An arginine on a strand, close in sequence to a pair of aspartates, marks the binding site on this target, a GAF domain-containing protein from unclassified Acidobacteriota. The binder is an antibody Fv, numbered sequentially along each chain. All structures and binding effects are computed, not measured.

Target sequence: MYAQALPKLTALEAASAANGYLLDNLPDKFLAIDPRYDAAKKSWRLPVVIAYPVIGPIGEVGEIYVSSSSEDIVSATPLDEMKTRARALYDQHREAVEAAFYQTRNT

Starting design: VH: EVQLVESGGGLVQPGGSLRLSCAASGFTSGFAYMHWVRQAPGKGLEWVASILLSLGLTSYADSVKGRFTISADTSKNTAYLQMNSLRAEDTAVYYCARRDTDGEYGSERVYWGQGTLVTVSS VL: DIQMTQSPSSLSASVGDRVTITCRASQSISSFLAWYQQKPGKAPKLLIYSASILQSGVPSRFSGSRSGTDFTLTISSLQPEDFATYYCQQDYSLPYTFGQGTKVEIK

In the starting model, the target's Arg36 forms salt bridges with heavy-chain Glu108 and light-chain Asp91, while heavy-chain Arg99 and light-chain Phe32 pack against it. Each step is compared with the parent sequence, the best design up to that point.

## Step 1: Heavy-chain 57 and 101

Heavy-chain Leu57→Asn/Thr101→Pro: probably a much worse binder, by prediction. Leu57 in CDR-H2 packs against the target's Pro57, which the polar Asn only grazes. In CDR-H3, Pro101 gives up the threonine's faint contact with target Asp34 and Pro35. Lost packing or a constrained loop could be responsible.

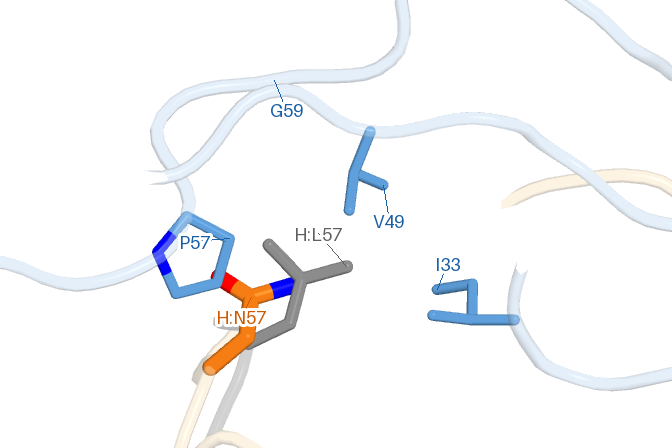
Heavy-chain Leu57→Asn with target Ile33, Val49 and Pro57; in close-ups the old side chain is gray, the new one orange and the target blue. Only one of the repeated predictions is pictured each time, with dashes for its possible hydrogen bonds; the text counts only contacts that most of the models share.

## Step 2: Light-chain 30 and 32

For the light-chain Ser30→Val/Phe32→Leu variant, the interface is predicted to bind far worse. In CDR-L1, Val30 cannot make the serine's hydrogen bond to target Asp38. Phe32 covers the target's Arg36, Asp38 and Arg45, whereas Leu keeps only Arg45. Light-chain Ser31 and heavy-chain Gly103 also lose hydrogen bonds, suggesting wider loosening.

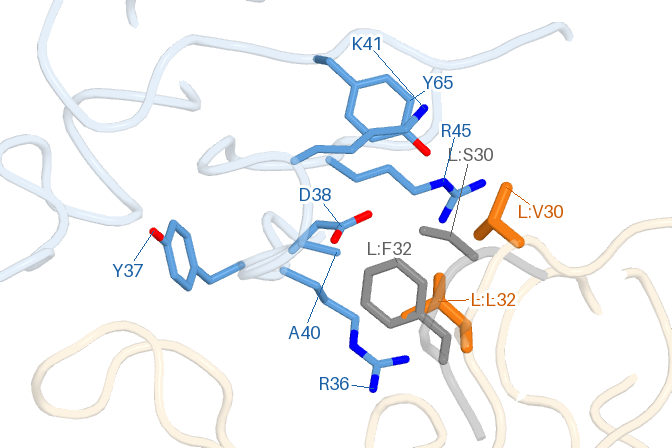
Light-chain Ser30→Val/Phe32→Leu with target Arg36, Asp38, Arg45 and Tyr65.

## Step 3: Position 31 in both chains

Computationally, the binder carrying heavy-chain Phe31→Asn/light-chain Ser31→Tyr compares very unfavorably with the parent sequence. In the parent, Phe31 in CDR-H1 rests on target Leu12 and Pro35, and Ser31 hydrogen-bonds to target Asp38. The variant has no reliable placement, so its contacts cannot explain the loss.

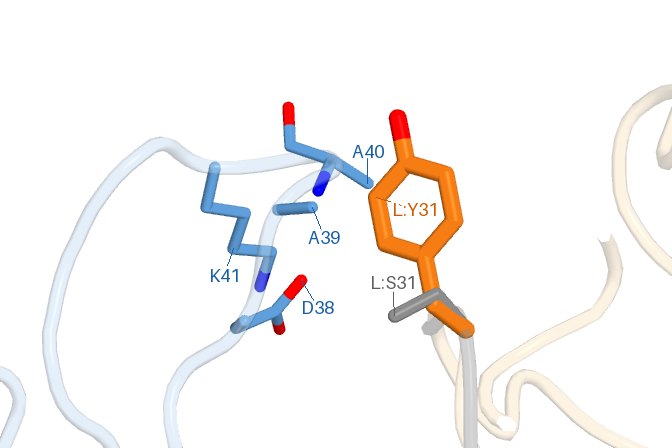
Light-chain Ser31→Tyr, laid onto the parent's pose, with target Asp38, Ala39, Ala40 and Lys41.

## Step 4: Heavy-chain 108 and light-chain 32

Heavy-chain Glu108→Phe/light-chain Phe32→Trp: a far weaker binder is expected. The pair removes a salt-bridge partner of target Arg36 and enlarges the ring beside it. Either change could disturb the site, and the complex cannot be modelled with confidence.

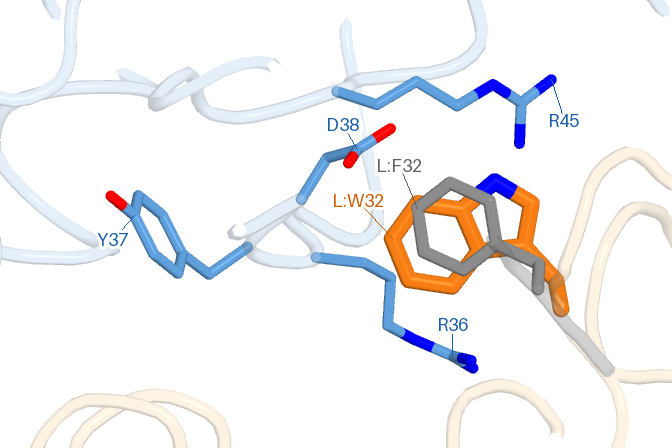
Light-chain Phe32→Trp with target Arg36, Asp38 and Arg45.

## Step 5: Light-chain 32

For the light-chain Phe32→Asp variant, predicted binding is much worse. No dependable pose emerges. Although the target offers arginines here, an aspartate probably cannot replace the ring's packing and may be repelled by target Asp38.

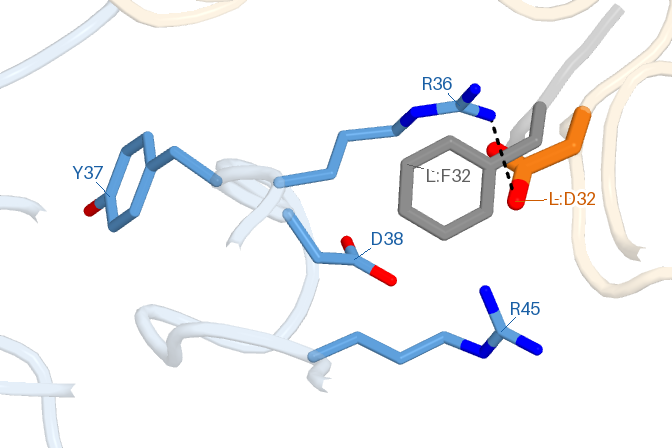
Light-chain Phe32→Asp with target Arg36, Asp38 and Arg45.

## Step 6: Heavy-chain 106 and light-chain 31

Computationally, heavy-chain Gly106→Leu/light-chain Ser31→Leu falls far below the parent sequence. Gly106 in CDR-H3 only brushes target Trp44, while Leu106 reaches target Gln4, Leu6 and Tyr37. Leu31 trades the hydrogen bond to target Asp38 for packing on Ala39 and Ala40. The added nonpolar contact evidently does not offset the pair's cost.

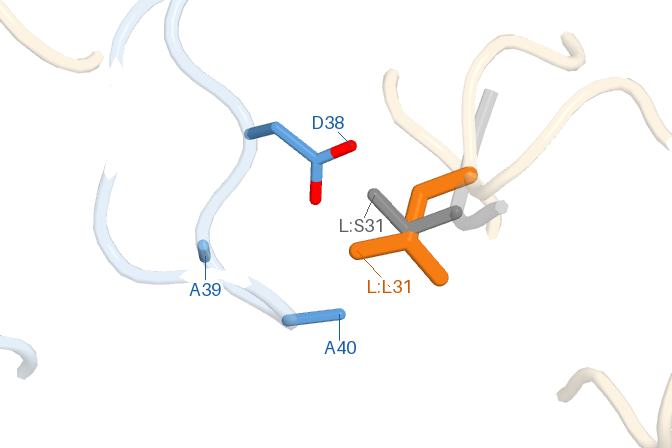
Light-chain Ser31→Leu with target Asp38, Ala39 and Ala40.

## Step 7: Heavy-chain 99

Heavy-chain Arg99→Ser: probably a worse binder in the model. Arg99 in CDR-H3 forms a salt bridge with target Asp34 and lies against target Arg36, while the short serine makes no lasting contact. The bridge and packing appear to outweigh any repulsion between the arginines.

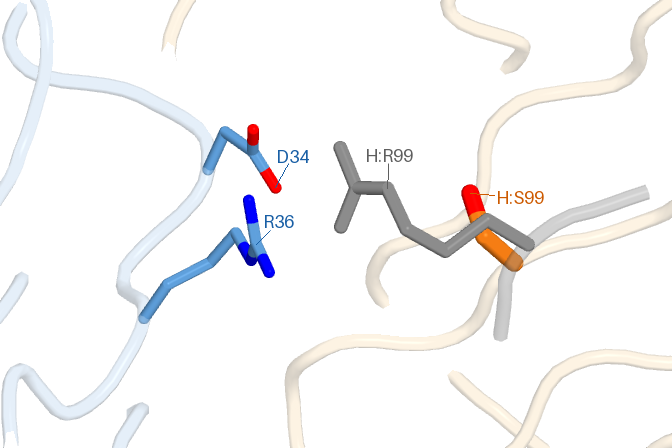
Heavy-chain Arg99→Ser with target Asp34 and Arg36.

## Step 8: Heavy-chain 99 again

For the heavy-chain Arg99→Glu variant, the interface is predicted to bind far worse. Glu99 pairs with target Arg36, but the bridge to target Asp34 is gone, and heavy-chain Glu108 loses its own bridge to Arg36. New hydrogen bonds from heavy-chain Tyr33 and Thr101 to Asp34 do not compensate. Another acid here probably just competes for an arginine that already has partners.

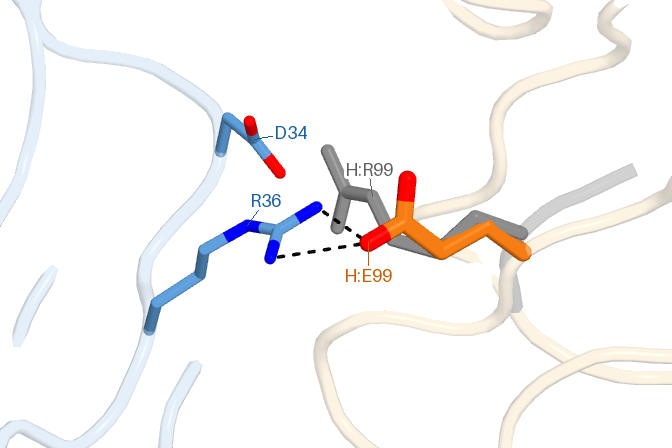
Heavy-chain Arg99→Glu with target Asp34 and Arg36.

## Step 9: Light-chain 32

Computationally, the binder carrying light-chain Phe32→Tyr binds much less favorably than the parent sequence. Tyr retains the packing on target Arg36, Asp38 and Arg45 and adds a hydrogen bond to the Arg36 backbone. These contacts do not explain the decline, though burying a hydroxyl may be costly.

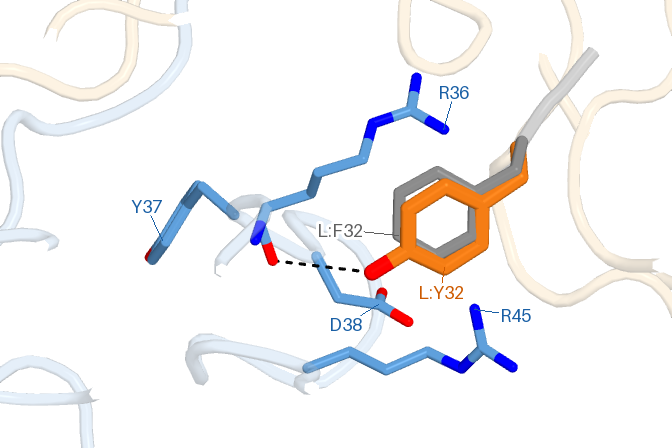
Light-chain Phe32→Tyr with target Arg36, Asp38 and Arg45.

## Step 10: Light-chain 91

Light-chain Asp91→Tyr: predicted to be a much poorer binder. Asp91 in CDR-L3 holds target Arg36 through a salt bridge and a backbone hydrogen bond. The variant's pose is uncertain, but a bulky, neutral ring plausibly suits this charged spot poorly.

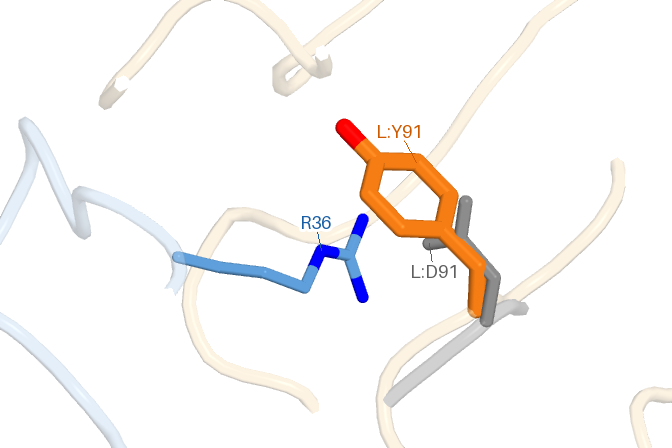
Light-chain Asp91→Tyr, laid onto the parent's pose, with target Arg36.

## Step 11: Light-chain 31 and 32

For the light-chain Ser31→Asp/Phe32→Tyr variant, modelled binding is far worse. No trustworthy arrangement is found. Asp31 replaces a hydrogen-bond donor to target Asp38 with a like charge, but Tyr32 alone already causes a large drop, so the aspartate's share is unknown.

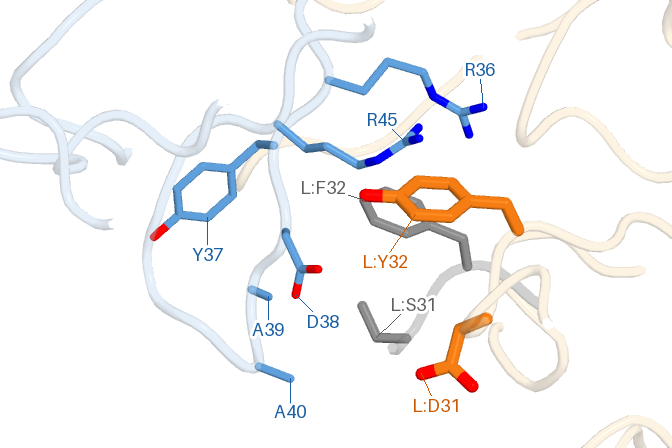
Light-chain Ser31→Asp/Phe32→Tyr with target Arg36, Asp38 and Arg45.

## Step 12: Light-chain 32

Computationally, light-chain Phe32→Gln compares very poorly with the parent sequence. Gln packs on target Arg36 and hydrogen-bonds to Arg45 but no longer covers Asp38. The binder shifts, and new CDR-H3 contacts come at the expense of hydrogen bonds from heavy-chain Gly103 and light-chain Ser31. The site seems to need phenylalanine's particular size and flat, nonpolar shape.

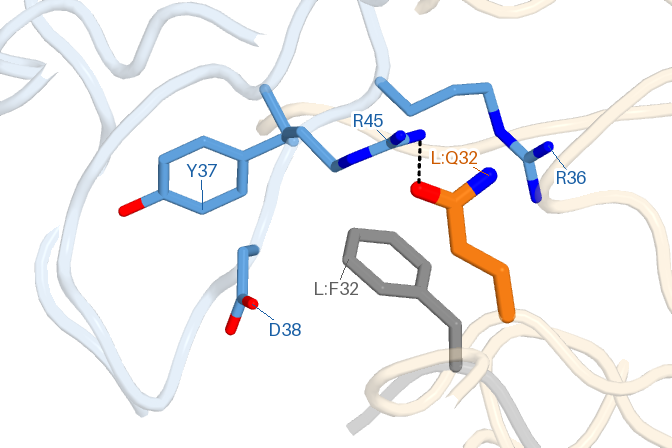
Light-chain Phe32→Gln with target Arg36, Asp38 and Arg45.

## Step 13: Heavy-chain 106

Heavy-chain Gly106→Met: probably a neutral change in predicted binding. Where glycine skims target Trp44, Met packs on target Gln4, Pro7 and Tyr37. This contact near the target's N-terminus appears to add little, and the substitution is not kept.

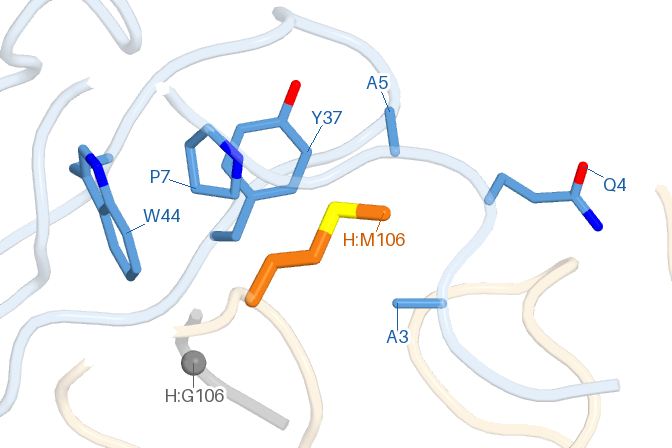
Heavy-chain Gly106→Met with target Gln4, Pro7, Tyr37 and Trp44.

## Step 14: Heavy-chain 106 again

For the heavy-chain Gly106→Tyr variant, the interface is predicted to bind about the same. The ring gains target Leu6, Pro7, Leu9, Thr10 and Trp44, while heavy-chain Tyr105 loses target Leu6 and Gly103 loses its hydrogen bond to target Ala11. Gains and losses may cancel, and the parent stands. This tolerance of bulk casts suspicion on light-chain Leu31 in step 6, without isolating it.

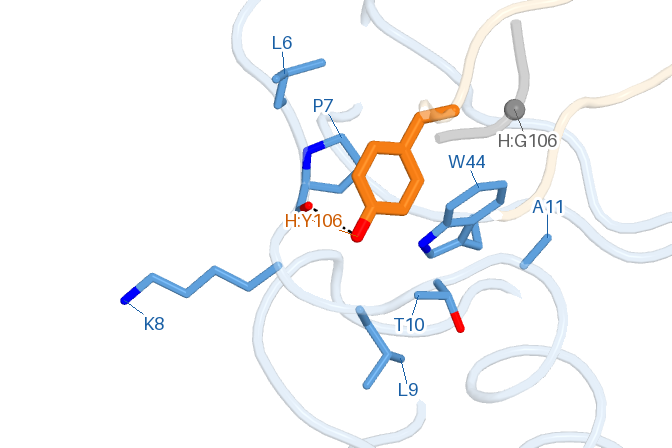
Heavy-chain Gly106→Tyr with target Leu6, Pro7, Leu9, Thr10 and Trp44.

## Step 15: Heavy-chain 57 and light-chain 32

Computationally, the binder carrying heavy-chain Leu57→Ile/light-chain Phe32→Tyr binds far less favorably than the parent sequence. Ile57 keeps target Pro57 and adds Ile33, but the pose moves, and light-chain Tyr32 and Ser31 both lose target Asp38. Given step 9, the tyrosine could account for the decline.

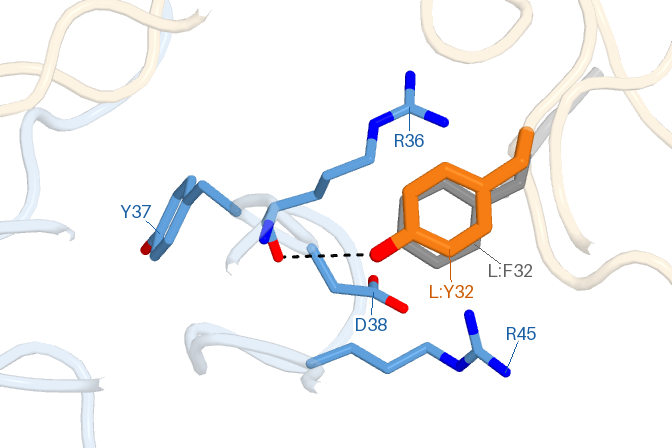
Light-chain Phe32→Tyr with target Arg36, Asp38 and Arg45.

## Step 16: Heavy-chain 105 and light-chain 30

Heavy-chain Tyr105→Arg/light-chain Ser30→Arg: probably a better binder, by prediction. Arg105 in CDR-H3 packs on target Leu6, as the tyrosine does. Arg30 exchanges the hydrogen bond to target Asp38 for a salt bridge with target Glu63, against which light-chain Tyr92 now also packs. Light-chain Ser31 and Phe32 lose Asp38 too, so those contacts seem dispensable here. The new bridge is a plausible source of the gain, but neither substitution is tested alone. Both enter the parent sequence.

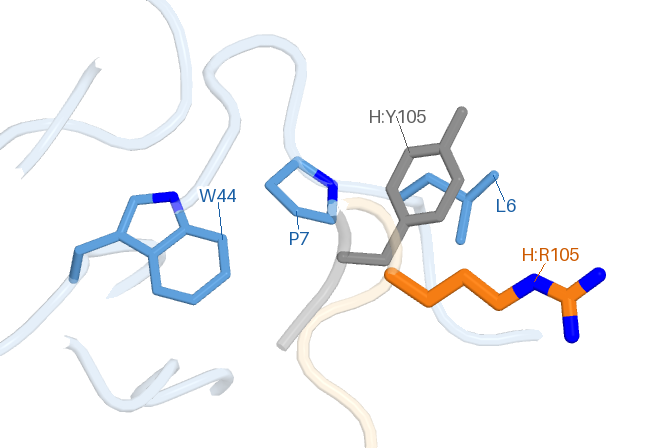
Heavy-chain Tyr105→Arg with target Leu6, Pro7 and Trp44.

## Step 17: Heavy-chain 57

For the heavy-chain Leu57→Tyr variant, the interface is predicted to bind better than the new parent. Leu packs only on target Pro57, whereas Tyr spans Ile33, Val49, Pro57 and Gly59. Heavy-chain Leu55 gives up Ile33, and light-chain Arg30 nears the like-charged target Lys41. Broader coverage of this nonpolar patch probably outweighs both, and the substitution is kept.

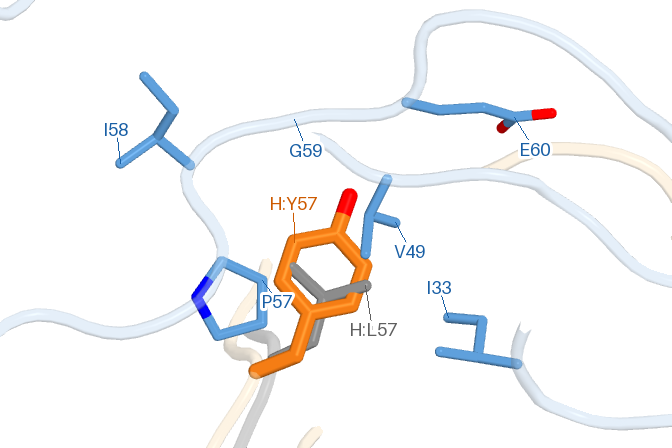
Heavy-chain Leu57→Tyr with target Ile33, Val49, Pro57 and Gly59.

## The resulting design

The best design carries heavy-chain Leu57→Tyr/Tyr105→Arg and light-chain Ser30→Arg. It is predicted to bind better than the starting design, with a confidently modelled interface.

Final sequence: VH: EVQLVESGGGLVQPGGSLRLSCAASGFTSGFAYMHWVRQAPGKGLEWVASILLSLGYTSYADSVKGRFTISADTSKNTAYLQMNSLRAEDTAVYYCARRDTDGERGSERVYWGQGTLVTVSS VL: DIQMTQSPSSLSASVGDRVTITCRASQSIRSFLAWYQQKPGKAPKLLIYSASILQSGVPSRFSGSRSGTDFTLTISSLQPEDFATYYCQQDYSLPYTFGQGTKVEIK

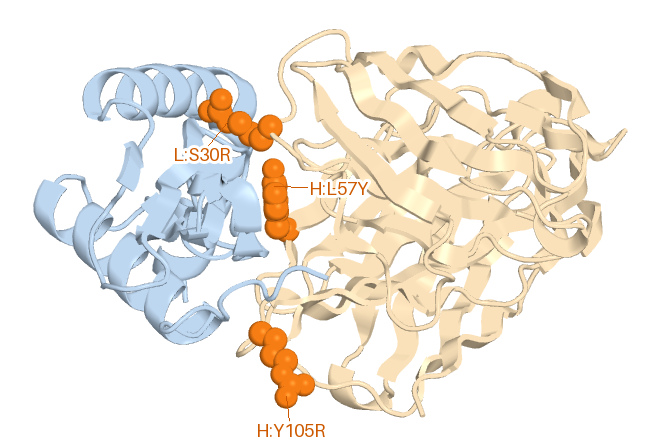
The whole final complex, with the target pale blue, the binder pale orange and the side chains that differ from the start as orange spheres.

## What the target wants

The predictions favor a conserved core around target Arg36: acids at light-chain 91 and heavy-chain 108, arginine at heavy-chain 99 bridging to target Asp34, and phenylalanine at light-chain 32 lying across target Arg36 and Arg45. The evidence for Glu108 comes only from its contacts and a paired substitution.

Around that core, they favor a large aromatic at heavy-chain 57 over target Ile33, Val49 and Pro57, and arginine at light-chain 30 reaching target Glu63, at least alongside heavy-chain Arg105. The best model also retains heavy-chain Phe31 on target Ala11 and Pro35, and light-chain Tyr92 on target Arg45 and Glu63.

They disfavor every tested replacement of light-chain Phe32, even tyrosine, as well as removing or reversing the charge at heavy-chain 99 and placing a ring at light-chain 91. Light-chain 31 is safest left as serine, although it changes only in pairs. Methionine or tyrosine at heavy-chain 106 adds contact without improving predicted binding.